Client: The target is the protein component of ribonuclease P, the enzyme that trims precursor tRNAs, from a Cloacimonadota bacterium.

Target sequence: MEEKSLQEEERRGGRNLLSLRKVNKIRKNSDFKEIFRSGKRKTGKNLTIIFIEKKGFKFGITFKKGVKSAVKRNRTKRRLTEIIRMRKELMKKDIHIVTHLSKTAIDLSFDELSGEFNHLLKDANIIE

My starting design, an 81-residue minibinder: NPELLEKIDKIVKEATEEVMEELEGEGLSEQIKIIMVYSSIEERIEKFLKEEGIKELSPEDSNAVKDIMFKYLDKAIPDNQ

In silico complex, binder last:
Amino acid sequence: MEEKSLQEEERRGGRNLLSLRKVNKIRKNSDFKEIFRSGKRKTGKNLTIIFIEKKGFKFGITFKKGVKSAVKRNRTKRRLTEIIRMRKELMKKDIHIVTHLSKTAIDLSFDELSGEFNHLLKDANIIE
Amino acid sequence: NPELLEKIDKIVKEATEEVMEELEGEGLSEQIKIIMVYSSIEERIEKFLKEEGIKELSPEDSNAVKDIMFKYLDKAIPDNQ
């Protein structure tokens, strides 16, 4: 049981708004590929999370082939980013996570999207 | 097992090339292309294994398949930076 890990969790809990910036997005193709190669996967009805325990918090949001509307893609990405922002304080501090959205995910209400995402996080032991 | 991996290599090569051609000109980011190619390859490998009556791969064969997948994915969509 590491005292440093406990202190890191307490520090990160106080910075919700600032912690979802450009630096928290997965930028390198190699880092993105590593998540698919080595990551764990939890699949829901409308979305799948793929994740790996790695230093820092990084996220990516992507869509299944056939999601045609750029407007709907951008709206859903914005909504999921906000959901991630609201949950980041409760999530494991050192995790890189990609959320893969199906065609049906873009038609979910905010509450449905949030509920499914939260359920998958609990299923994956990323939050309590 | 070498014979299986040779067939999978051909499947992955062809799938990667086909999907990359389909995605050309759609204005998709490289990260979106990566997942679309990866997912398409996965589906074709899964279909092939099912047709061969193979329910699970050994850890060694599973790793070899992933090496093949990323060999072609890296060639098609190189790592940036």

What is the site like?

Consultant: The target's F32, F36 and T62 offer a largely nonpolar patch, bordered by N29 and the basic K33, R37, R41 and K65. The binder meets it mainly with its second and third helices and its tail. Every structure and binding outcome here is computed by a prediction model, not measured.

Client: Each candidate is compared with the baseline, the best design so far. How would the binder mutations Q31L and F70K change engagement?

Consultant: Predicted engagement weakens sharply, with no reliable placement of the binder. Q31 hydrogen-bonds to the backbone of target I26 and R27, and F70 lies against target K33, F36 and R37. Leucine cannot make those bonds, and lysine brings positive charge to basic neighbours, so either could be responsible.

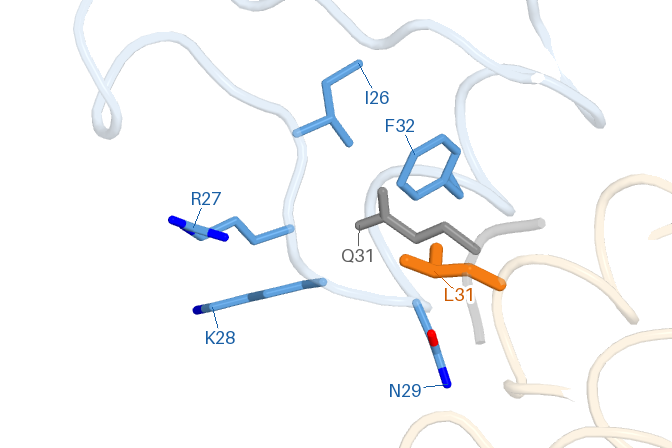
Q31L near target I26, R27 and F32, with the old side chain gray, the new one orange and target residues blue. The close-ups each come from a single predicted structure, whose polar contacts are dashed; the text counts only contacts that most of the models share.

Client: Do F70M and P78K improve complementarity?

Consultant: No, predicted binding is far worse, and the pose is uncertain. Methionine lacks F70's flat ring, while lysine frees the backbone where P78 hydrogen-bonds to target N29. Their effects cannot be separated.

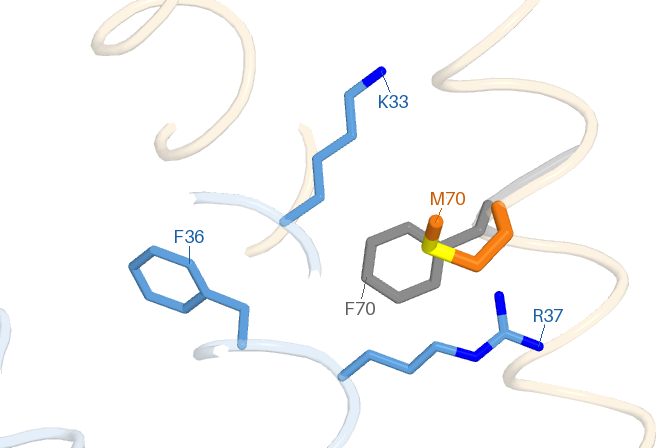
F70M, overlaid on the baseline pose, beside target K33, F36 and R37.

Client: Consider K66Y with D79E. Do they raise, lower or preserve binding?

Consultant: They lower predicted binding greatly, leaving no dependable pose. K66 bonds to the backbone of target R37, and D79 touches target S30 and pairs with K33. A bulky ring or a longer acid may disturb those arrangements.

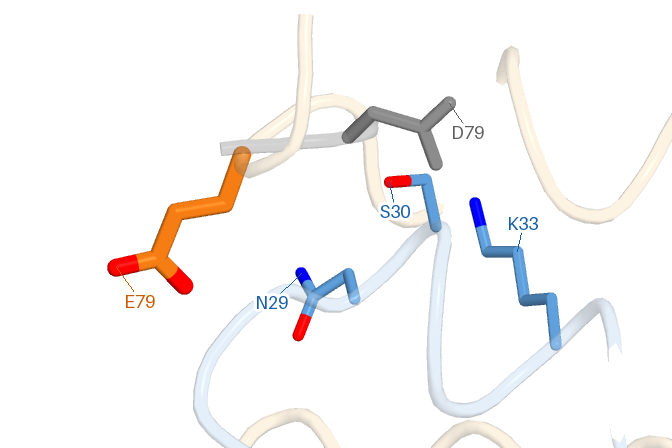
D79E, overlaid on the baseline pose, near target N29, S30 and K33.

Client: How would E30D and Y38L change engagement?

Consultant: They strengthen it in the prediction and become the baseline. The shorter D30 keeps the hydrogen bond to target N29 and now nestles against it. L38 gives up tyrosine's bond to the backbone of target F36 but still touches that residue. Binder I35 gains target F32, while binder M36 loses target K65. A closer fit is plausible, though neither mutation earns sole credit.

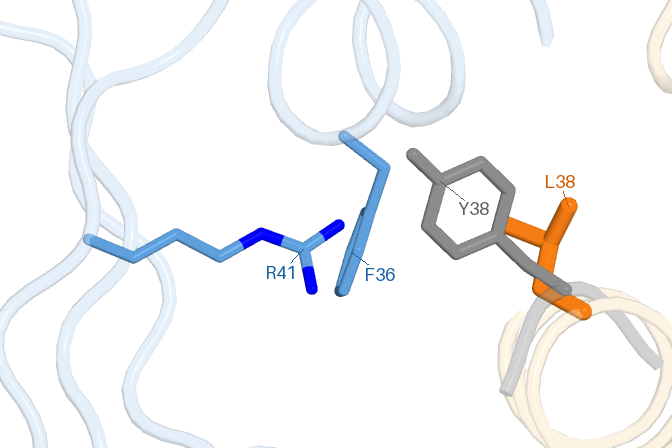
Y38L beside target F36 and R41.

Client: Does L38K improve complementarity?

Consultant: No, predicted binding is much worse, without a trustworthy pose. Lysine probably suits target F36 poorly, bringing charge to a nonpolar contact in basic surroundings.

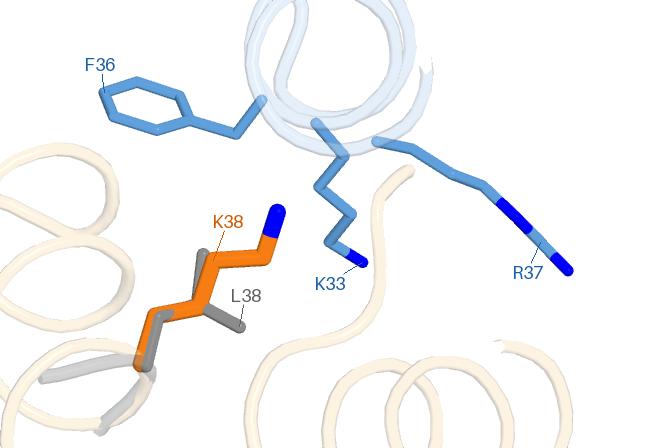
L38K, overlaid on the baseline pose, near target K33, F36 and R37.

Client: Consider I77E. Which way does binding go?

Consultant: Steeply down in the prediction, with no settled pose. I77 bonds to target K33 through its backbone, which glutamate shares, so that contact doesn't explain the loss. Isoleucine may help hold the tail in shape.

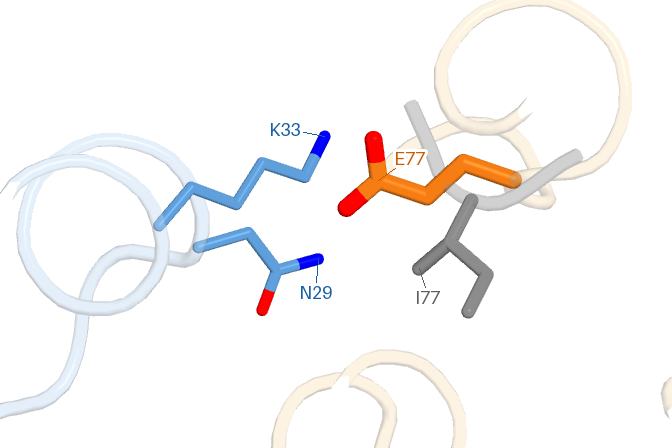
I77E, overlaid on the baseline pose, near target N29 and K33.

Client: How would D74E change engagement?

Consultant: Predicted engagement weakens. Both acids form a salt bridge with target K33, so the contacts give no clear reason. The longer, more flexible glutamate may cost more to hold in place.

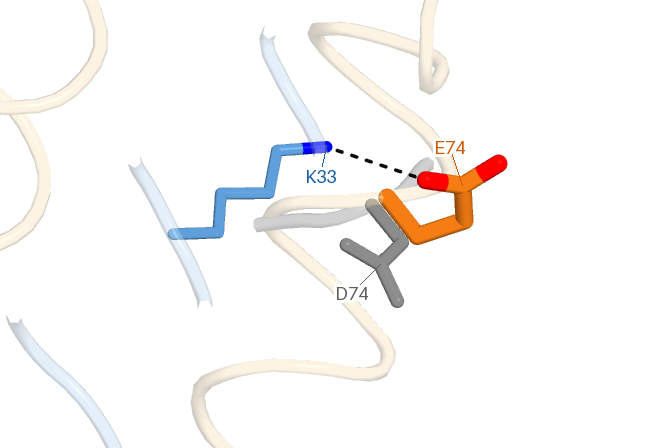
D74E beside target K33.

Client: Does I32M improve complementarity?

Consultant: Yes, predicted binding improves, and M32 joins the baseline. I32 has no consistent target contact, whereas methionine reaches target F63. Its longer, unbranched chain seems to extend the nonpolar interface.

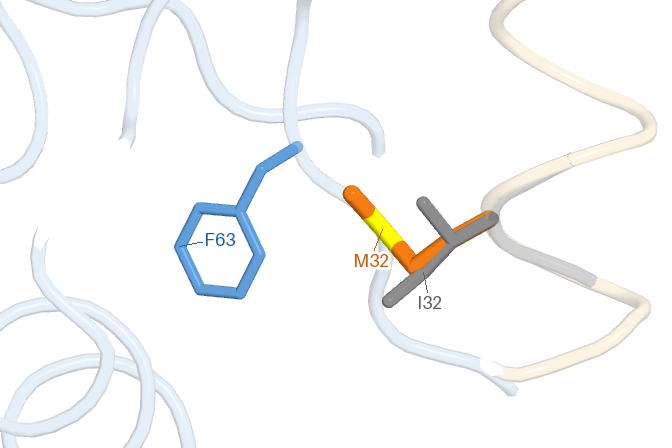
I32M beside target F63.

Client: Consider D30E with N80R. Is binding raised, lowered or preserved?

Consultant: Lowered, the model predicts. E30 keeps the hydrogen bond to target N29 but loses the snug fit. N80 has no lasting contact in the baseline, and arginine only grazes target N29 while adding charge near a basic surface. Either could contribute.

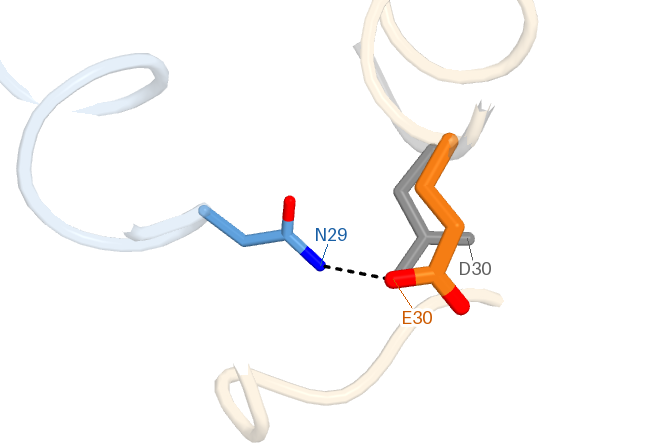
D30E beside target N29.

Client: How would L38K and F70T change engagement?

Consultant: Predicted engagement drops sharply, and the binder cannot be placed reliably. L38's contact with target F36 and F70's with target K33 and R37 are both at stake. L38K is already damaging alone, so this says little about threonine.

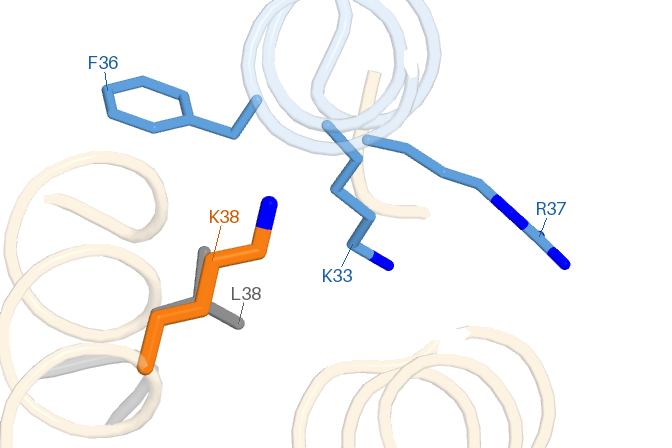
L38K, overlaid on the baseline pose, with target K33, F36 and R37.

Client: Do Q31E and D67N improve complementarity?

Consultant: No, predicted binding worsens greatly. E31 still touches target F32 but cannot donate glutamine's hydrogen bond to the backbone of target I26. N67 reduces the salt bridge with target R37 to a hydrogen bond. Binder I35 also loses target F32, despite new contacts with target K65. An acid beside the aromatic patch may be costly, but it is not isolated here.

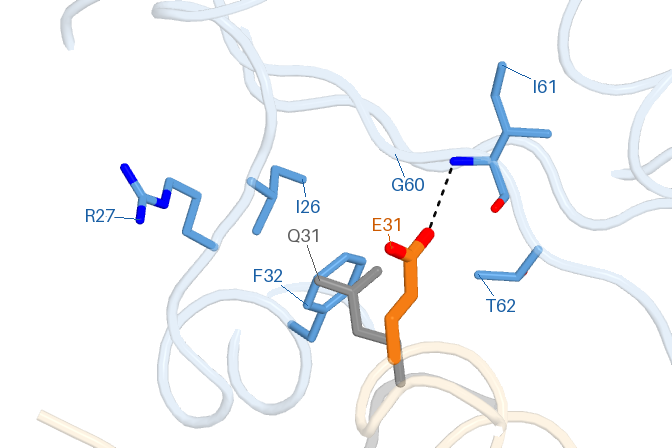
Q31E near target I26, R27, F32 and T62.

Client: Consider F70T alone. What happens to binding?

Consultant: It falls a long way in the prediction. Threonine hydrogen-bonds to target R37 but gives up the ring's packing against it and K33. Binder K66 loses its backbone bond to target R37, and D79 trades its salt bridge for hydrogen bonds to target S30. New polar bonds apparently cannot replace that broad ring.

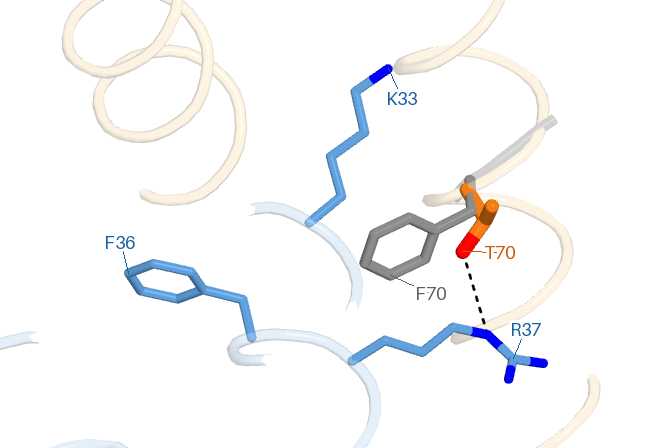
F70T beside target K33, F36 and R37.

Client: How would Q31G change engagement?

Consultant: Predicted engagement strengthens greatly, making this the baseline. Glycine gives up the bond to target I26 and only brushes target N29, F32 and T62. However, binder M32 now reaches target T62, and binder V19 and E22 engage target K65. Removing the side chain probably lets the helix settle closer.

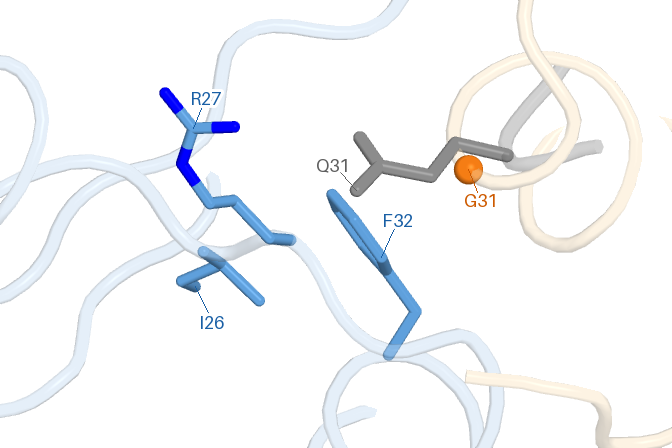
Q31G near target I26, R27 and F32.

Client: Do M32I and D79N improve complementarity?

Consultant: No, predicted binding is about unchanged, so the baseline stays. I32 loses target F63 but still touches T62 and adds a backbone bond to it. N79 stays against target S30 and swaps the salt bridge with K33 for a hydrogen bond. Methionine may matter less alongside G31, or the two mutations may offset each other.

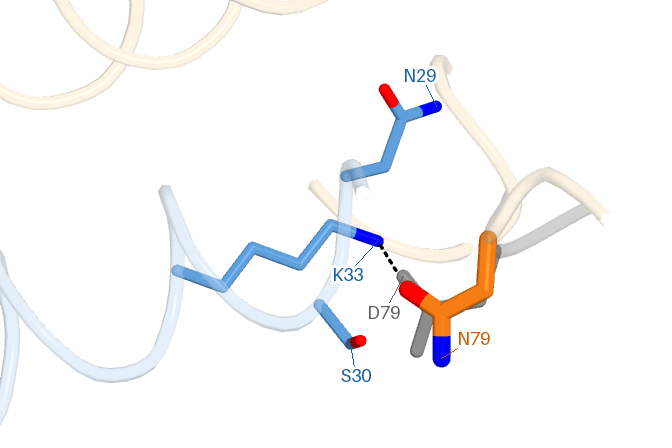
D79N near target N29, S30 and K33.

Client: Consider I34L with L38F. Do they raise, lower or preserve binding?

Consultant: They lower predicted binding substantially. L34 keeps target N29 and K33 but loses F32, while F38 still meets target F36. Despite gains elsewhere, binder I35, M36 and E42 lose target F32, F63 and F36, respectively. Either new shape could be unseating the helix.

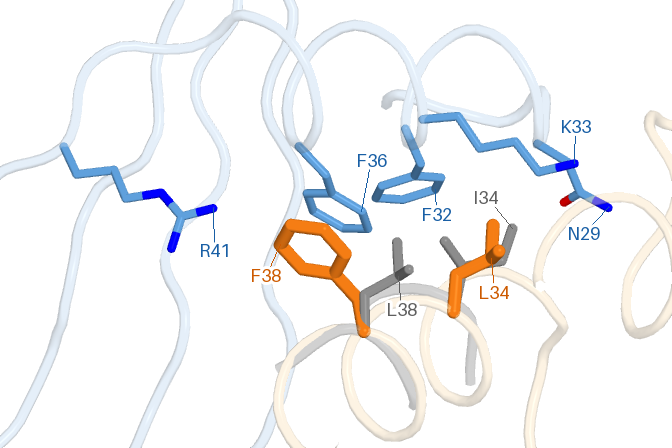
I34L and L38F near target N29, F32, K33, F36 and R41.

Client: How would M36K change engagement?

Consultant: It weakens markedly in the prediction. M36 rests against target F63 and K64, which lysine hardly reaches. The salt bridge from binder E43 to target K64 goes too, as does V19's contact with target K65. Repulsion from those lysines is a likely cause.

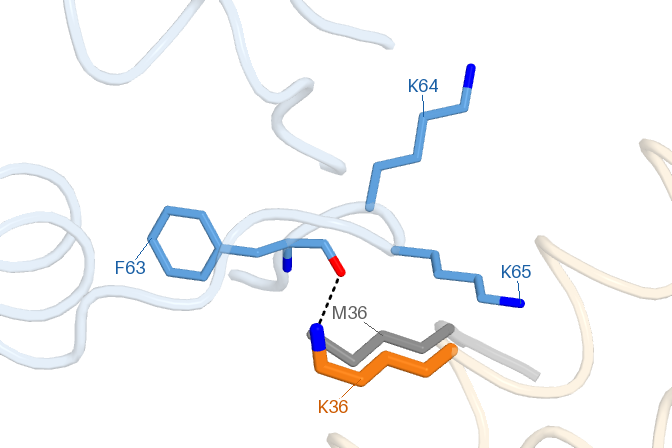
M36K near target F63, K64 and K65.

Client: Do D30E and D67T improve complementarity?

Consultant: No, predicted binding stays about level, and neither is kept. E30 retains only its hydrogen bond to target N29, and T67 gives up the salt bridge with target R37 for a glancing touch. Binder M32 gains a backbone bond to target T62, which may compensate. That salt bridge looks dispensable here.

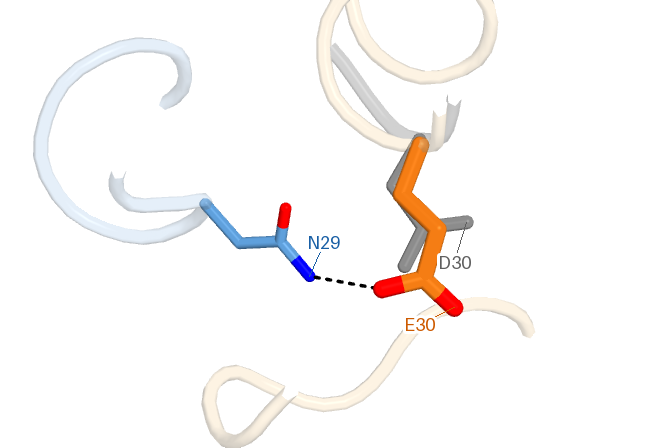
D30E next to target N29.

Client: Consider I34H. Which way does binding move?

Consultant: Far down in the prediction, with no convincing pose. I34 fits among target N29, F32 and K33, where a flat, polar ring probably cannot replace a branched hydrocarbon.

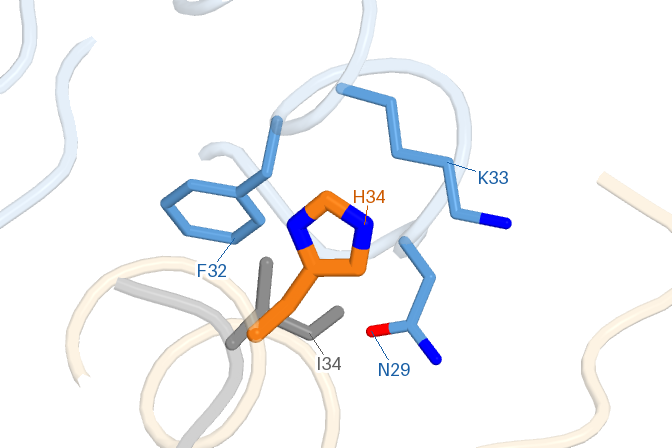
I34H, overlaid on the baseline pose, near target N29, F32 and K33.

Client: How would L38I change engagement?

Consultant: Predicted engagement weakens sharply. Isoleucine still touches target F36; binder K66 loses its packing against target R37, and M36 gains target K65. These small shifts hardly explain the drop, though branching nearer the backbone may fit poorly.

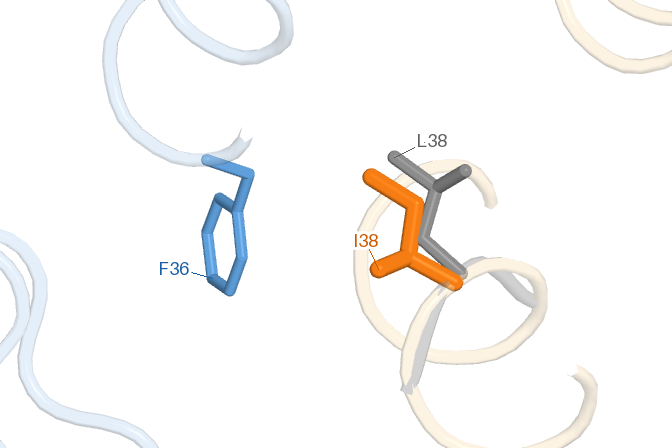
L38I beside target F36.

Client: Which design is best overall?

Consultant: The one carrying E30D, Q31G, I32M and Y38L. Its predicted binding is far better than the start's, with a confidently modelled interface.

Final sequence: NPELLEKIDKIVKEATEEVMEELEGEGLSDGMKIIMVLSSIEERIEKFLKEEGIKELSPEDSNAVKDIMFKYLDKAIPDNQ

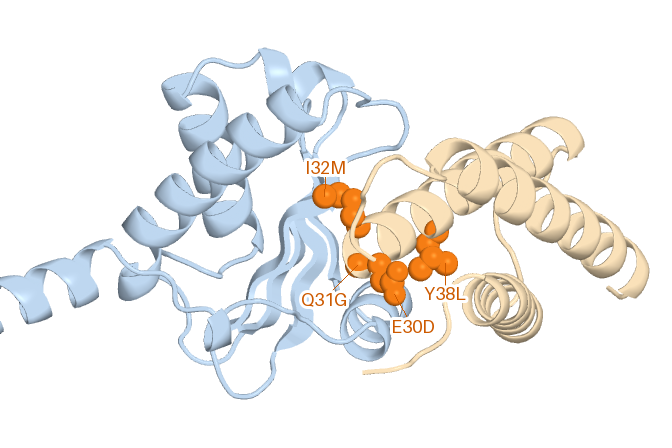
The final complex, with the target pale blue, the binder pale orange and side chains that differ from the start as orange spheres.

Client: What does this target want from a binder?

Consultant: The predictions favor a closely fitted nonpolar face on the second helix: I34, I35 and L38 over target F32 and F36, with M32 and M36 toward target F63. Glycine at binder position 31 seems to make room for that fit, and F70 supplies a broad ring against target K33 and R37.

Around this core, they favor acids facing the target's basic residues: D74 and D79 at K33, E42 at R41, E43 at K64 and E22 at K65. Aspartate beats glutamate at binder position 74, while the charges at 67 and 79 appear negotiable in the pairs tried.

They argue against lysine at binder positions 36 and 38, histidine at 34, threonine at 70 and glutamate at 77. Even isoleucine for L38 is costly, so shape matters as well as nonpolar character.